# Mutating a minibinder against a GCN5-related N-acetyltransferase

Target, a GCN5-related N-acetyltransferase: MEIRPAEPADIESAVAMHDRVVPFFAVTATGLRHRLQGGQAPPPGSGTFVAAEGGRVVGWATTGLIAGSVPLDGQLRLVVDPDFRGQGIGTELLELAHGTLKAAGAVSARVFADPASVEWAARWGYRQTREVYYVGMDPRDAPPRPPVPEGLRLSALDRLDPHQVYEADEVAQRTKPGDARIAARPYDEWLAGTWKAPGLRLDLSVAALDGDRVVGFTLGNGDDRLLWSQMTATMPDQRGRGLAKLVKCEALHRAAAADITRMYTANYVGNEPMIAVNRWLGYSILARHAVLICPL

Starting minibinder: SEKELSEEQKKQLIKDIMEAVKYLNSKNGEDFEKYADMIEKRLKKMNIKTLKIILYSNSRYEFNGKDYKEDYKDLK

Predicted complex (target, then binder):
Amino acid sequence: MEIRPAEPADIESAVAMHDRVVPFFAVTATGLRHRLQGGQAPPPGSGTFVAAEGGRVVGWATTGLIAGSVPLDGQLRLVVDPDFRGQGIGTELLELAHGTLKAAGAVSARVFADPASVEWAARWGYRQTREVYYVGMDPRDAPPRPPVPEGLRLSALDRLDPHQVYEADEVAQRTKPGDARIAARPYDEWLAGTWKAPGLRLDLSVAALDGDRVVGFTLGNGDDRLLWSQMTATMPDQRGRGLAKLVKCEALHRAAAADITRMYTANYVGNEPMIAVNRWLGYSILARHAVLICPL
Amino acid sequence: SEKELSEEQKKQLIKDIMEAVKYLNSKNGEDFEKYADMIEKRLKKMNIKTLKIILYSNSRYEFNGKDYKEDYKDLK
Repeated sequence: MEIRPAEPADIESAVAMHDRVVPFFAVTATGLRHRLQGGQAPPPGSGTFVAAEGGRVVGWATTGLIAGSVPLDGQLRLVVDPDFRGQGIGTELLELAHGTLKAAGAVSARVFADPASVEWAARWGYRQTREVYYVGMDPRDAPPRPPVPEGLRLSALDRLDPHQVYEADEVAQRTKPGDARIAARPYDEWLAGTWKAPGLRLDLSVAALDGDRVVGFTLGNGDDRLLWSQMTATMPDQRGRGLAKLVKCEALHRAAAADITRMYTANYVGNEPMIAVNRWLGYSILARHAVLICPL
Repeated sequence: SEKELSEEQKKQLIKDIMEAVKYLNSKNGEDFEKYADMIEKRLKKMNIKTLKIILYSNSRYEFNGKDYKEDYKDLK
């Protein structure tokens, strides 16, 4: 048993373990490659750790700071192969994760945890604040496309000028619930960080347009076998017209045509409008995780 | 003694981690000075194995002309 920083050679085994244990985490080789080999200076608090048994990944942990948090808040993800639980792997990985976040100055750690792990996490000081549903579907089971409202058209994002989507995304970010940061992201930073993000499937991401104006959109991120429904937004002046349902349904049909067989996303418990949209689309609940926070 | 060498090694690991975190914060717009004393206090409570892993994770990129991968090798 070896516990160490993850290396590119670990990626295939890590994806296989996640697919077996937590398929709804939507982990891809593309995403892990970017995390381990991205070429940019990693932000403070970013860490990726593995427990390996004879070259096989049996435990995996990732850390990061929550962007824009004040004071500095951390987040982590920790998965142990069920066949290797009870051997102290989770403890060792969590110690590394906490150490990494502490070394970056984080004052808290947030994790989404299986309910069966809540009692174990409580011994570390984790307390539950809310719950999240992980949901999934086969996009081939999507319902028939709803009618497109008069005056609107649908387009894949790869057919659009990125400026059109940038303008809508900026409005969506400004109107997000909670303590949203209002600072505009410069177009070139957005382009590099969002539009050109590895794994973003512009051909499987869909916008609704009124003329040249994007009035709703959904982003899909993944690879050739699965997508994570990353973000869906509707312009404030267009709410109540079913645009979220419209763009997400179109994205599912396009995903099916591209031979995607697994779609995933997550909803906080209490977001009833989006839960209802996803249920209508054919998503079913795959897991319910506790959102846990520990002071550091 | 072996204890004295371990404490000197730990002191150097903490110094190197502080330099790496300072460098990374300058690249990401964070203010290292706000957190430096807290971070150093936390590192002093960690064991050498953990400090080596943190240093290796922070040293994916060369800075100050140092490559910290050699310090990680002793964990294997």

Every gain, loss and neutral result below, like every structure, was computed rather than measured.

Mutant 1. Binder arginine 60, a loop residue hydrogen-bonded to the backbone of target Arg35 and Leu36, was changed to glutamate. The mutant ranked far lower than the parent sequence and was dropped. It could not be placed reliably on the target, perhaps because glutamate cannot donate hydrogen bonds to backbone carbonyls as arginine does.

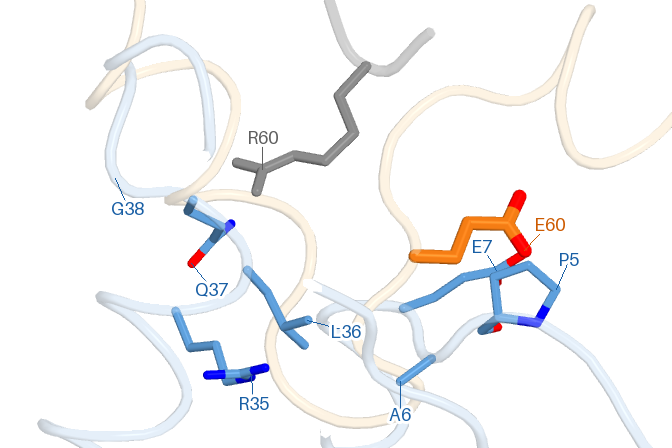
Arginine 60 (gray) to glutamate (orange), overlaid on the parent's pose, with target residues including Glu7, Arg35 and Leu36 in blue. Here and below, any dashes link polar atoms that lie close in one sampled model; the text goes by what most predictions agree on, which may be fewer bonds.

Mutant 2. In the binder's first helix, valine 21, which only grazed target Ala103, was changed to glutamine. This ranked far lower and was discarded. No dependable binding mode emerged. So faint a contact does not explain the loss, though valine may support the binder's own hydrophobic packing.

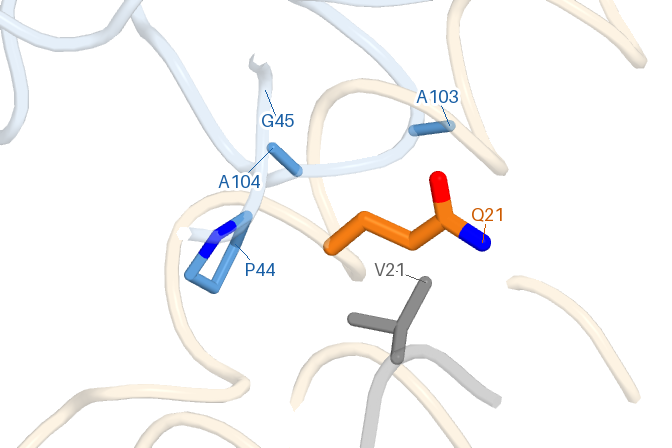
Valine 21 to glutamine, overlaid on the parent's pose, near target Pro44, Ala103 and Ala104.

Mutant 3. Arginine 42 to tryptophan replaced a second-helix residue that lay against target Lys102 and hydrogen-bonded to the backbone of Lys102, Ala106 and Leu296. Ranking far lower, the mutant was rejected. Its position on the target was uncertain, probably because a rigid indole cannot reproduce arginine's reach and spread of hydrogen bonds.

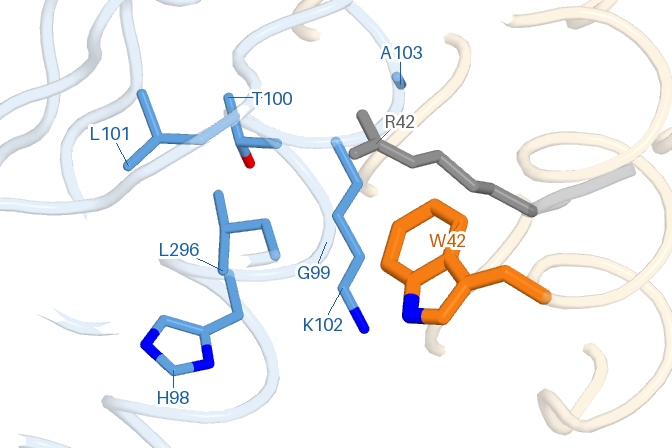
Arginine 42 to tryptophan, with target Lys102, Ala103 and Leu296.

Mutant 4. Isoleucine 54, in the binder's third helix, rested on target Gly99, Thr100 and Ala103 and was shortened to valine. The result ranked far lower, so the parent sequence stayed. No convincing complex was predicted. Those small residues form a shallow helical surface that may need isoleucine's extra length.

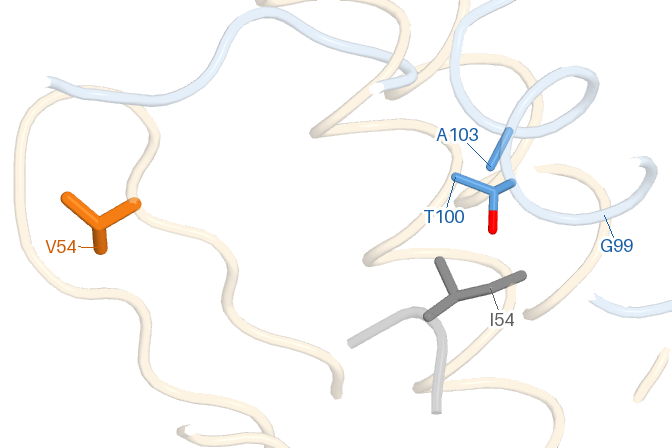
Isoleucine 54 to valine, overlaid on the parent's pose, beside target Gly99, Thr100 and Ala103.

Mutant 5. Asparagine 28 to tyrosine altered a first-helix position touching Pro43 and Pro44 in a target loop. It ranked higher and became the parent sequence. Tyr28 lay along target Ala41 through Pro44 and hydrogen-bonded to the Ala41 backbone. Binder Asn25 also met target Pro44, while binder Arg60 traded its backbone bond with target Leu36 for one with Ala6. Aromatic rings stack well against prolines, which likely contributed.

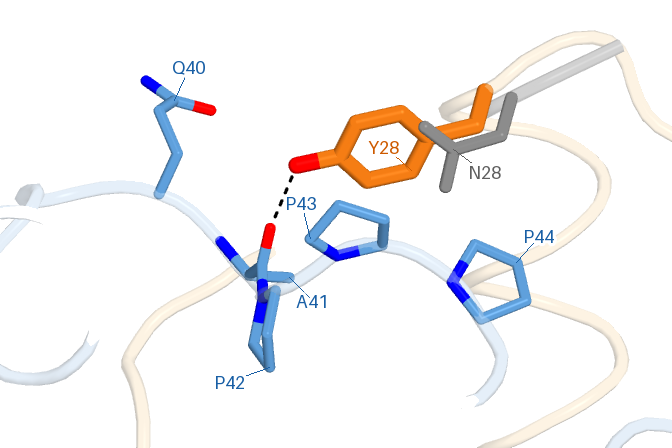
Asparagine 28 to tyrosine, along target Gln40 through Pro44.

Mutant 6. Glutamate 30, in a binder loop and scarcely reaching target Pro44, was changed to leucine. The mutant ranked higher, and Leu30 was carried forward with Tyr28. Leucine settled against Pro44, suggesting that this ring prefers a nonpolar neighbor. The gain came although binder Asn25, Tyr28 and Leu43 lost their packing with target Pro44, Ala41 and Ala103, respectively.

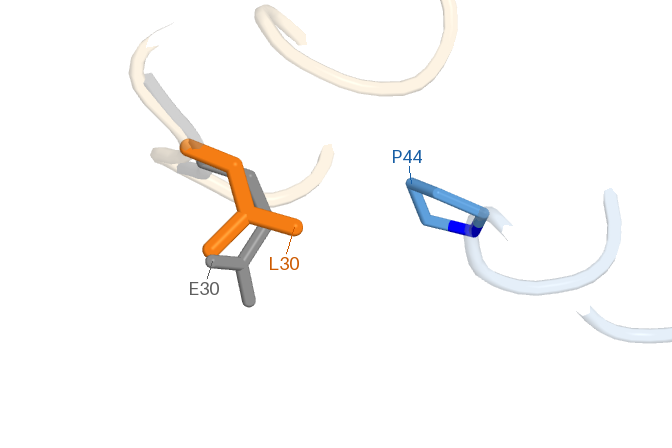
Glutamate 30 to leucine, beside target Pro44.

Mutant 7. Binder tyrosine 28, which bonded to the target's Ala41 backbone and covered Pro42 through Pro44, was changed to methionine. A far lower ranking kept tyrosine in place. Met28 reached only Pro44, although binder Leu43 regained target Ala103. Hydrophobicity alone seemed insufficient without tyrosine's broad ring, its hydroxyl, or both.

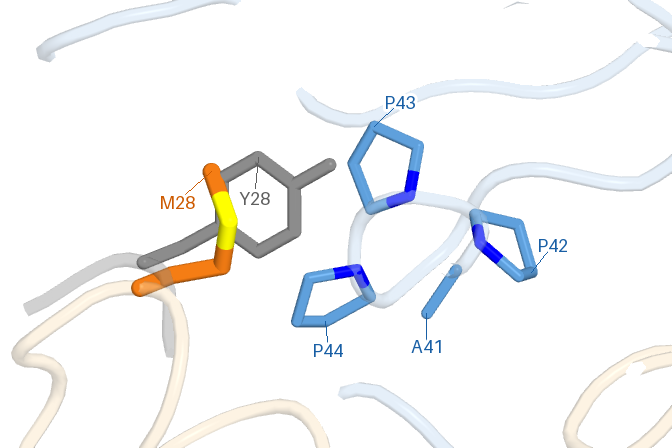
Tyrosine 28 to methionine, with target Ala41 through Pro44.

Mutant 8. Leucine 24 to histidine changed a first-helix residue resting on target Pro44. It ranked about level with the parent sequence and was not kept. His24 touched target Ala41 instead, and binder Leu43 and Ile54 picked up target Ala103. The new contacts may have offset the lost one.

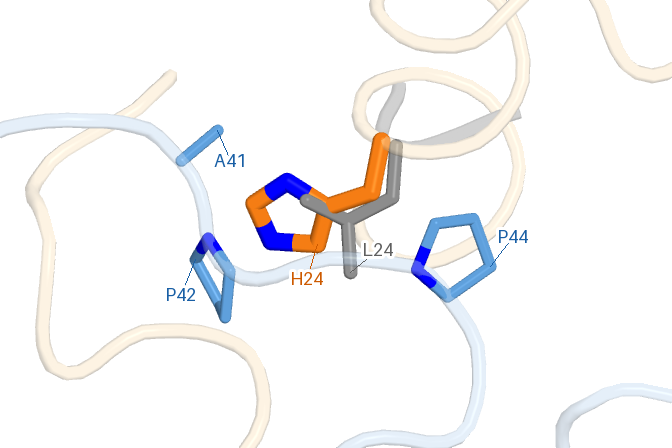
Leucine 24 to histidine, near target Ala41, Pro42 and Pro44.

Mutant 9. Arginine 42 to tryptophan was tried in the binder now carrying Tyr28 and Leu30, where arginine still leaned on target Lys102 and bonded to the backbone of Lys102, Ala106 and Leu296. Again it ranked far lower and was dropped. No reliable placement was found, suggesting that better packing at the proline loop could not replace these hydrogen bonds.

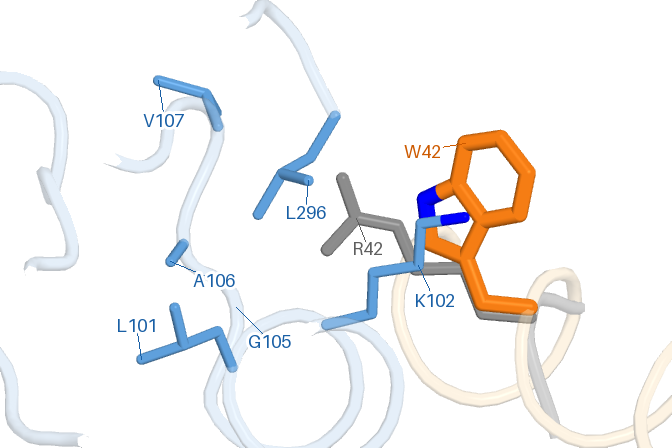
Arginine 42 to tryptophan, with target Lys102, Gly105, Ala106 and Leu296.

Mutant 10. Asparagine 25, on the binder's first helix and just brushing target Pro44, was changed to phenylalanine. This ranked higher, and the mutation joined the parent sequence. Phe25 contacted target Pro44, Leu72 and Ala104, while binder Leu43 and Ile54 gained contact with target Ala103. The ring probably filled a nonpolar space between the target's loops and helix.

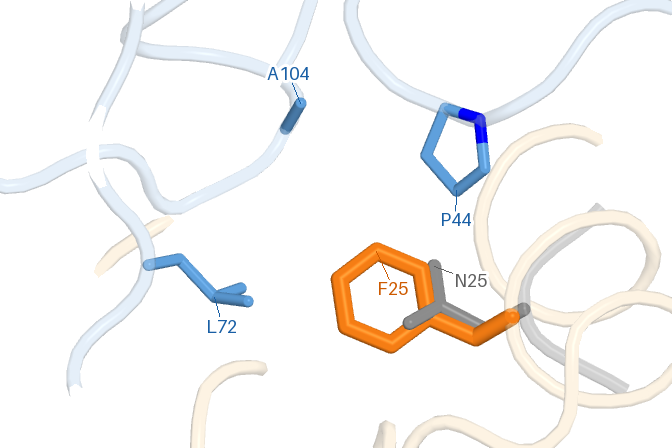
Asparagine 25 to phenylalanine, with target Pro44, Leu72 and Ala104.

Mutant 11. Tyrosine 56 to arginine replaced a third-helix residue lying against target Pro5. The ranking hardly moved, and tyrosine stayed. Arg56 still touched Pro5, so either long side chain apparently served. Elsewhere, binder Lys49 formed a salt bridge with target Glu92 and binder Ser57 met target Phe49, while binder Ile54 lost target Ala103.

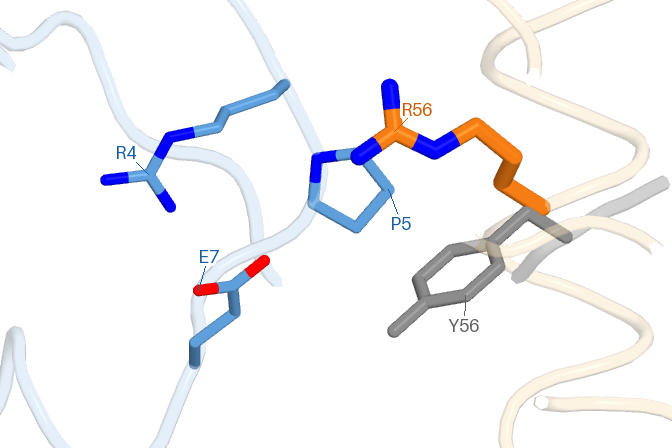
Tyrosine 56 to arginine, near target Arg4, Pro5 and Glu7.

Mutant 12. Binder phenylalanine 25, spanning target Pro44, Leu72 and Ala104, was changed to isoleucine. The mutant ranked far lower and was set aside. Ile25 retained only Pro44, though binder Leu30 now reached target Leu72. Like asparagine, isoleucine was presumably too short to bridge this space.

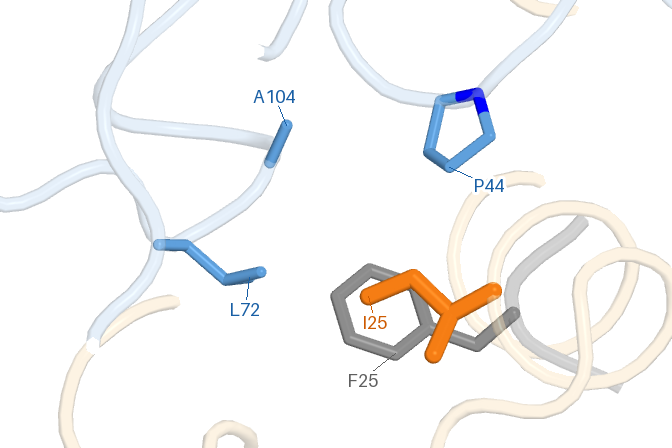
Phenylalanine 25 to isoleucine, with target Pro44, Leu72 and Ala104.

Mutant 13. Threonine 50, in the binder's third helix and in marginal contact with target Leu96, was changed to glutamine. With the ranking about the same, the parent sequence was retained. Gln50 made no lasting target contact, so little seemed to depend on it. Binder Arg60 came against target Leu36, and binder Ile53 lost target Pro5.

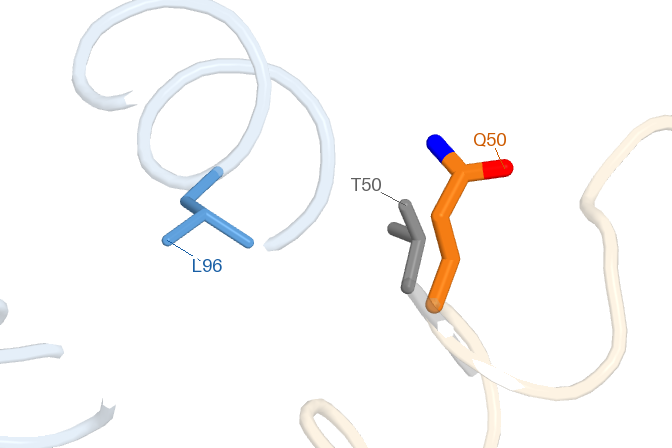
Threonine 50 to glutamine, near target Leu96.

Mutant 14. Binder leucine 24, by now touching both target Ala41 and Pro44, was changed to tyrosine. It ranked lower and was not adopted. Tyr24 kept those contacts, while binder Lys27 lost target Ala41 and binder Tyr61 gained target Gln40. The contacts offer no clear explanation. Since histidine was tolerated in an earlier parent, tyrosine's greater bulk may have been the problem.

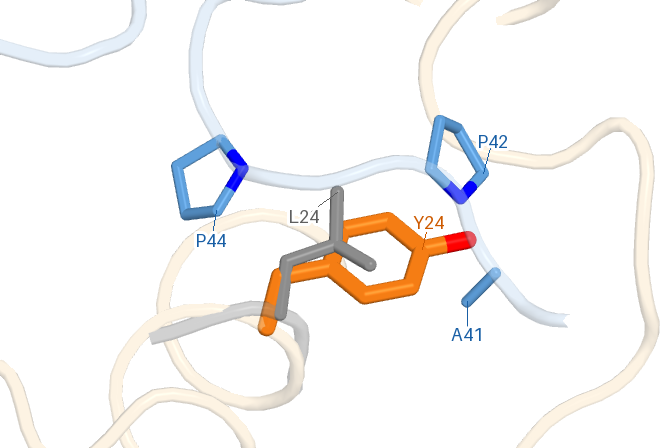
Leucine 24 to tyrosine, near target Ala41, Pro42 and Pro44.

Mutant 15. Leucine 75 to phenylalanine altered the binder's terminal loop at a position with no persistent target contact. The mutant ranked much like the parent sequence, which stayed. Phe75 reached target Arg4 and Pro5, and binder Arg60 touched target Leu36. Contacts from a potentially mobile tail may add little.

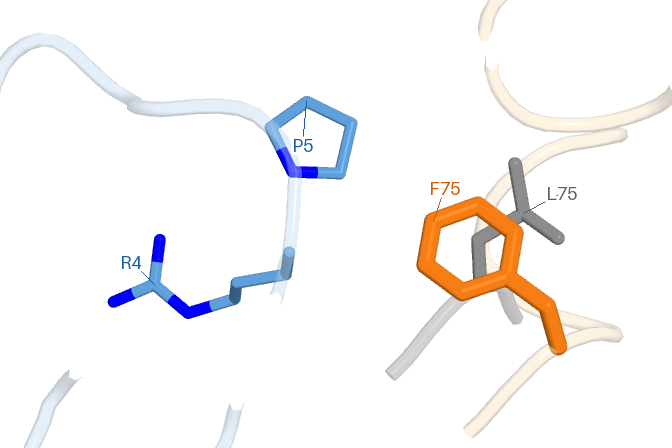
Leucine 75 to phenylalanine, beside target Arg4 and Pro5.

Mutant 16. Lysine 49, a third-helix binder residue without a stable partner on the target, was changed to glutamine. The ranking was essentially unchanged, and lysine remained. Gln49 found no partner either, suggesting that the charge here mattered little.

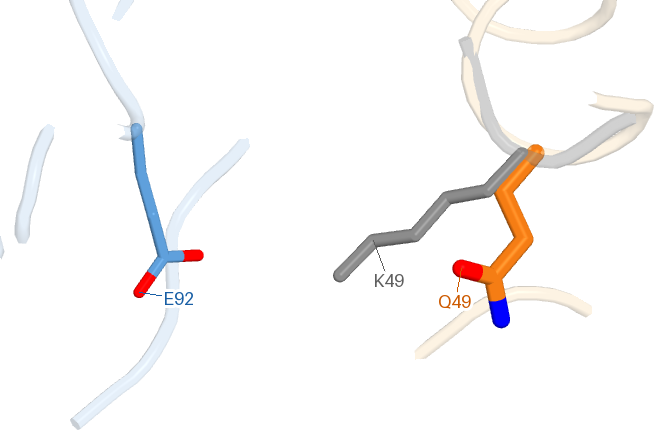
Lysine 49 to glutamine, with target Glu92.

The best design was mutant 10, which combined asparagine 25 to phenylalanine, asparagine 28 to tyrosine and glutamate 30 to leucine. It ranked far higher than the start, and its interface was predicted with confidence.

Final minibinder: SEKELSEEQKKQLIKDIMEAVKYLFSKYGLDFEKYADMIEKRLKKMNIKTLKIILYSNSRYEFNGKDYKEDYKDLK

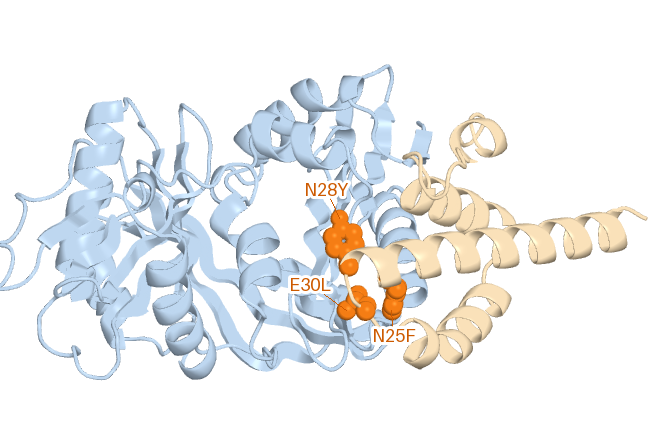
The final complex, with the target pale blue, the binder pale orange and the mutated side chains Phe25, Tyr28 and Leu30 as orange spheres.

The predictions favored a binder that covered the target's Ala41 to Pro44 loop with well-fitted aromatic and nonpolar side chains. On the binder, that meant phenylalanine at 25 to bridge toward target Leu72 and Ala104, tyrosine at 28 for proline packing and a backbone hydrogen bond, and leucine at 30. Along the target helix ending at Ala104, they favored binder Ile54 for close packing and binder Arg42 for hydrogen bonds to the backbone around the helix end.

The changes to avoid in the binder were isoleucine at 25, methionine at 28, tryptophan at 42, valine at 54 and, less severely, tyrosine at 24. Glutamine at 21 and glutamate at 60 were strongly disfavored in the starting design, although neither position held a steady target contact in the final one. Binder positions 49, 50, 56 and 75 tolerated the mutations tried, without predicted benefit.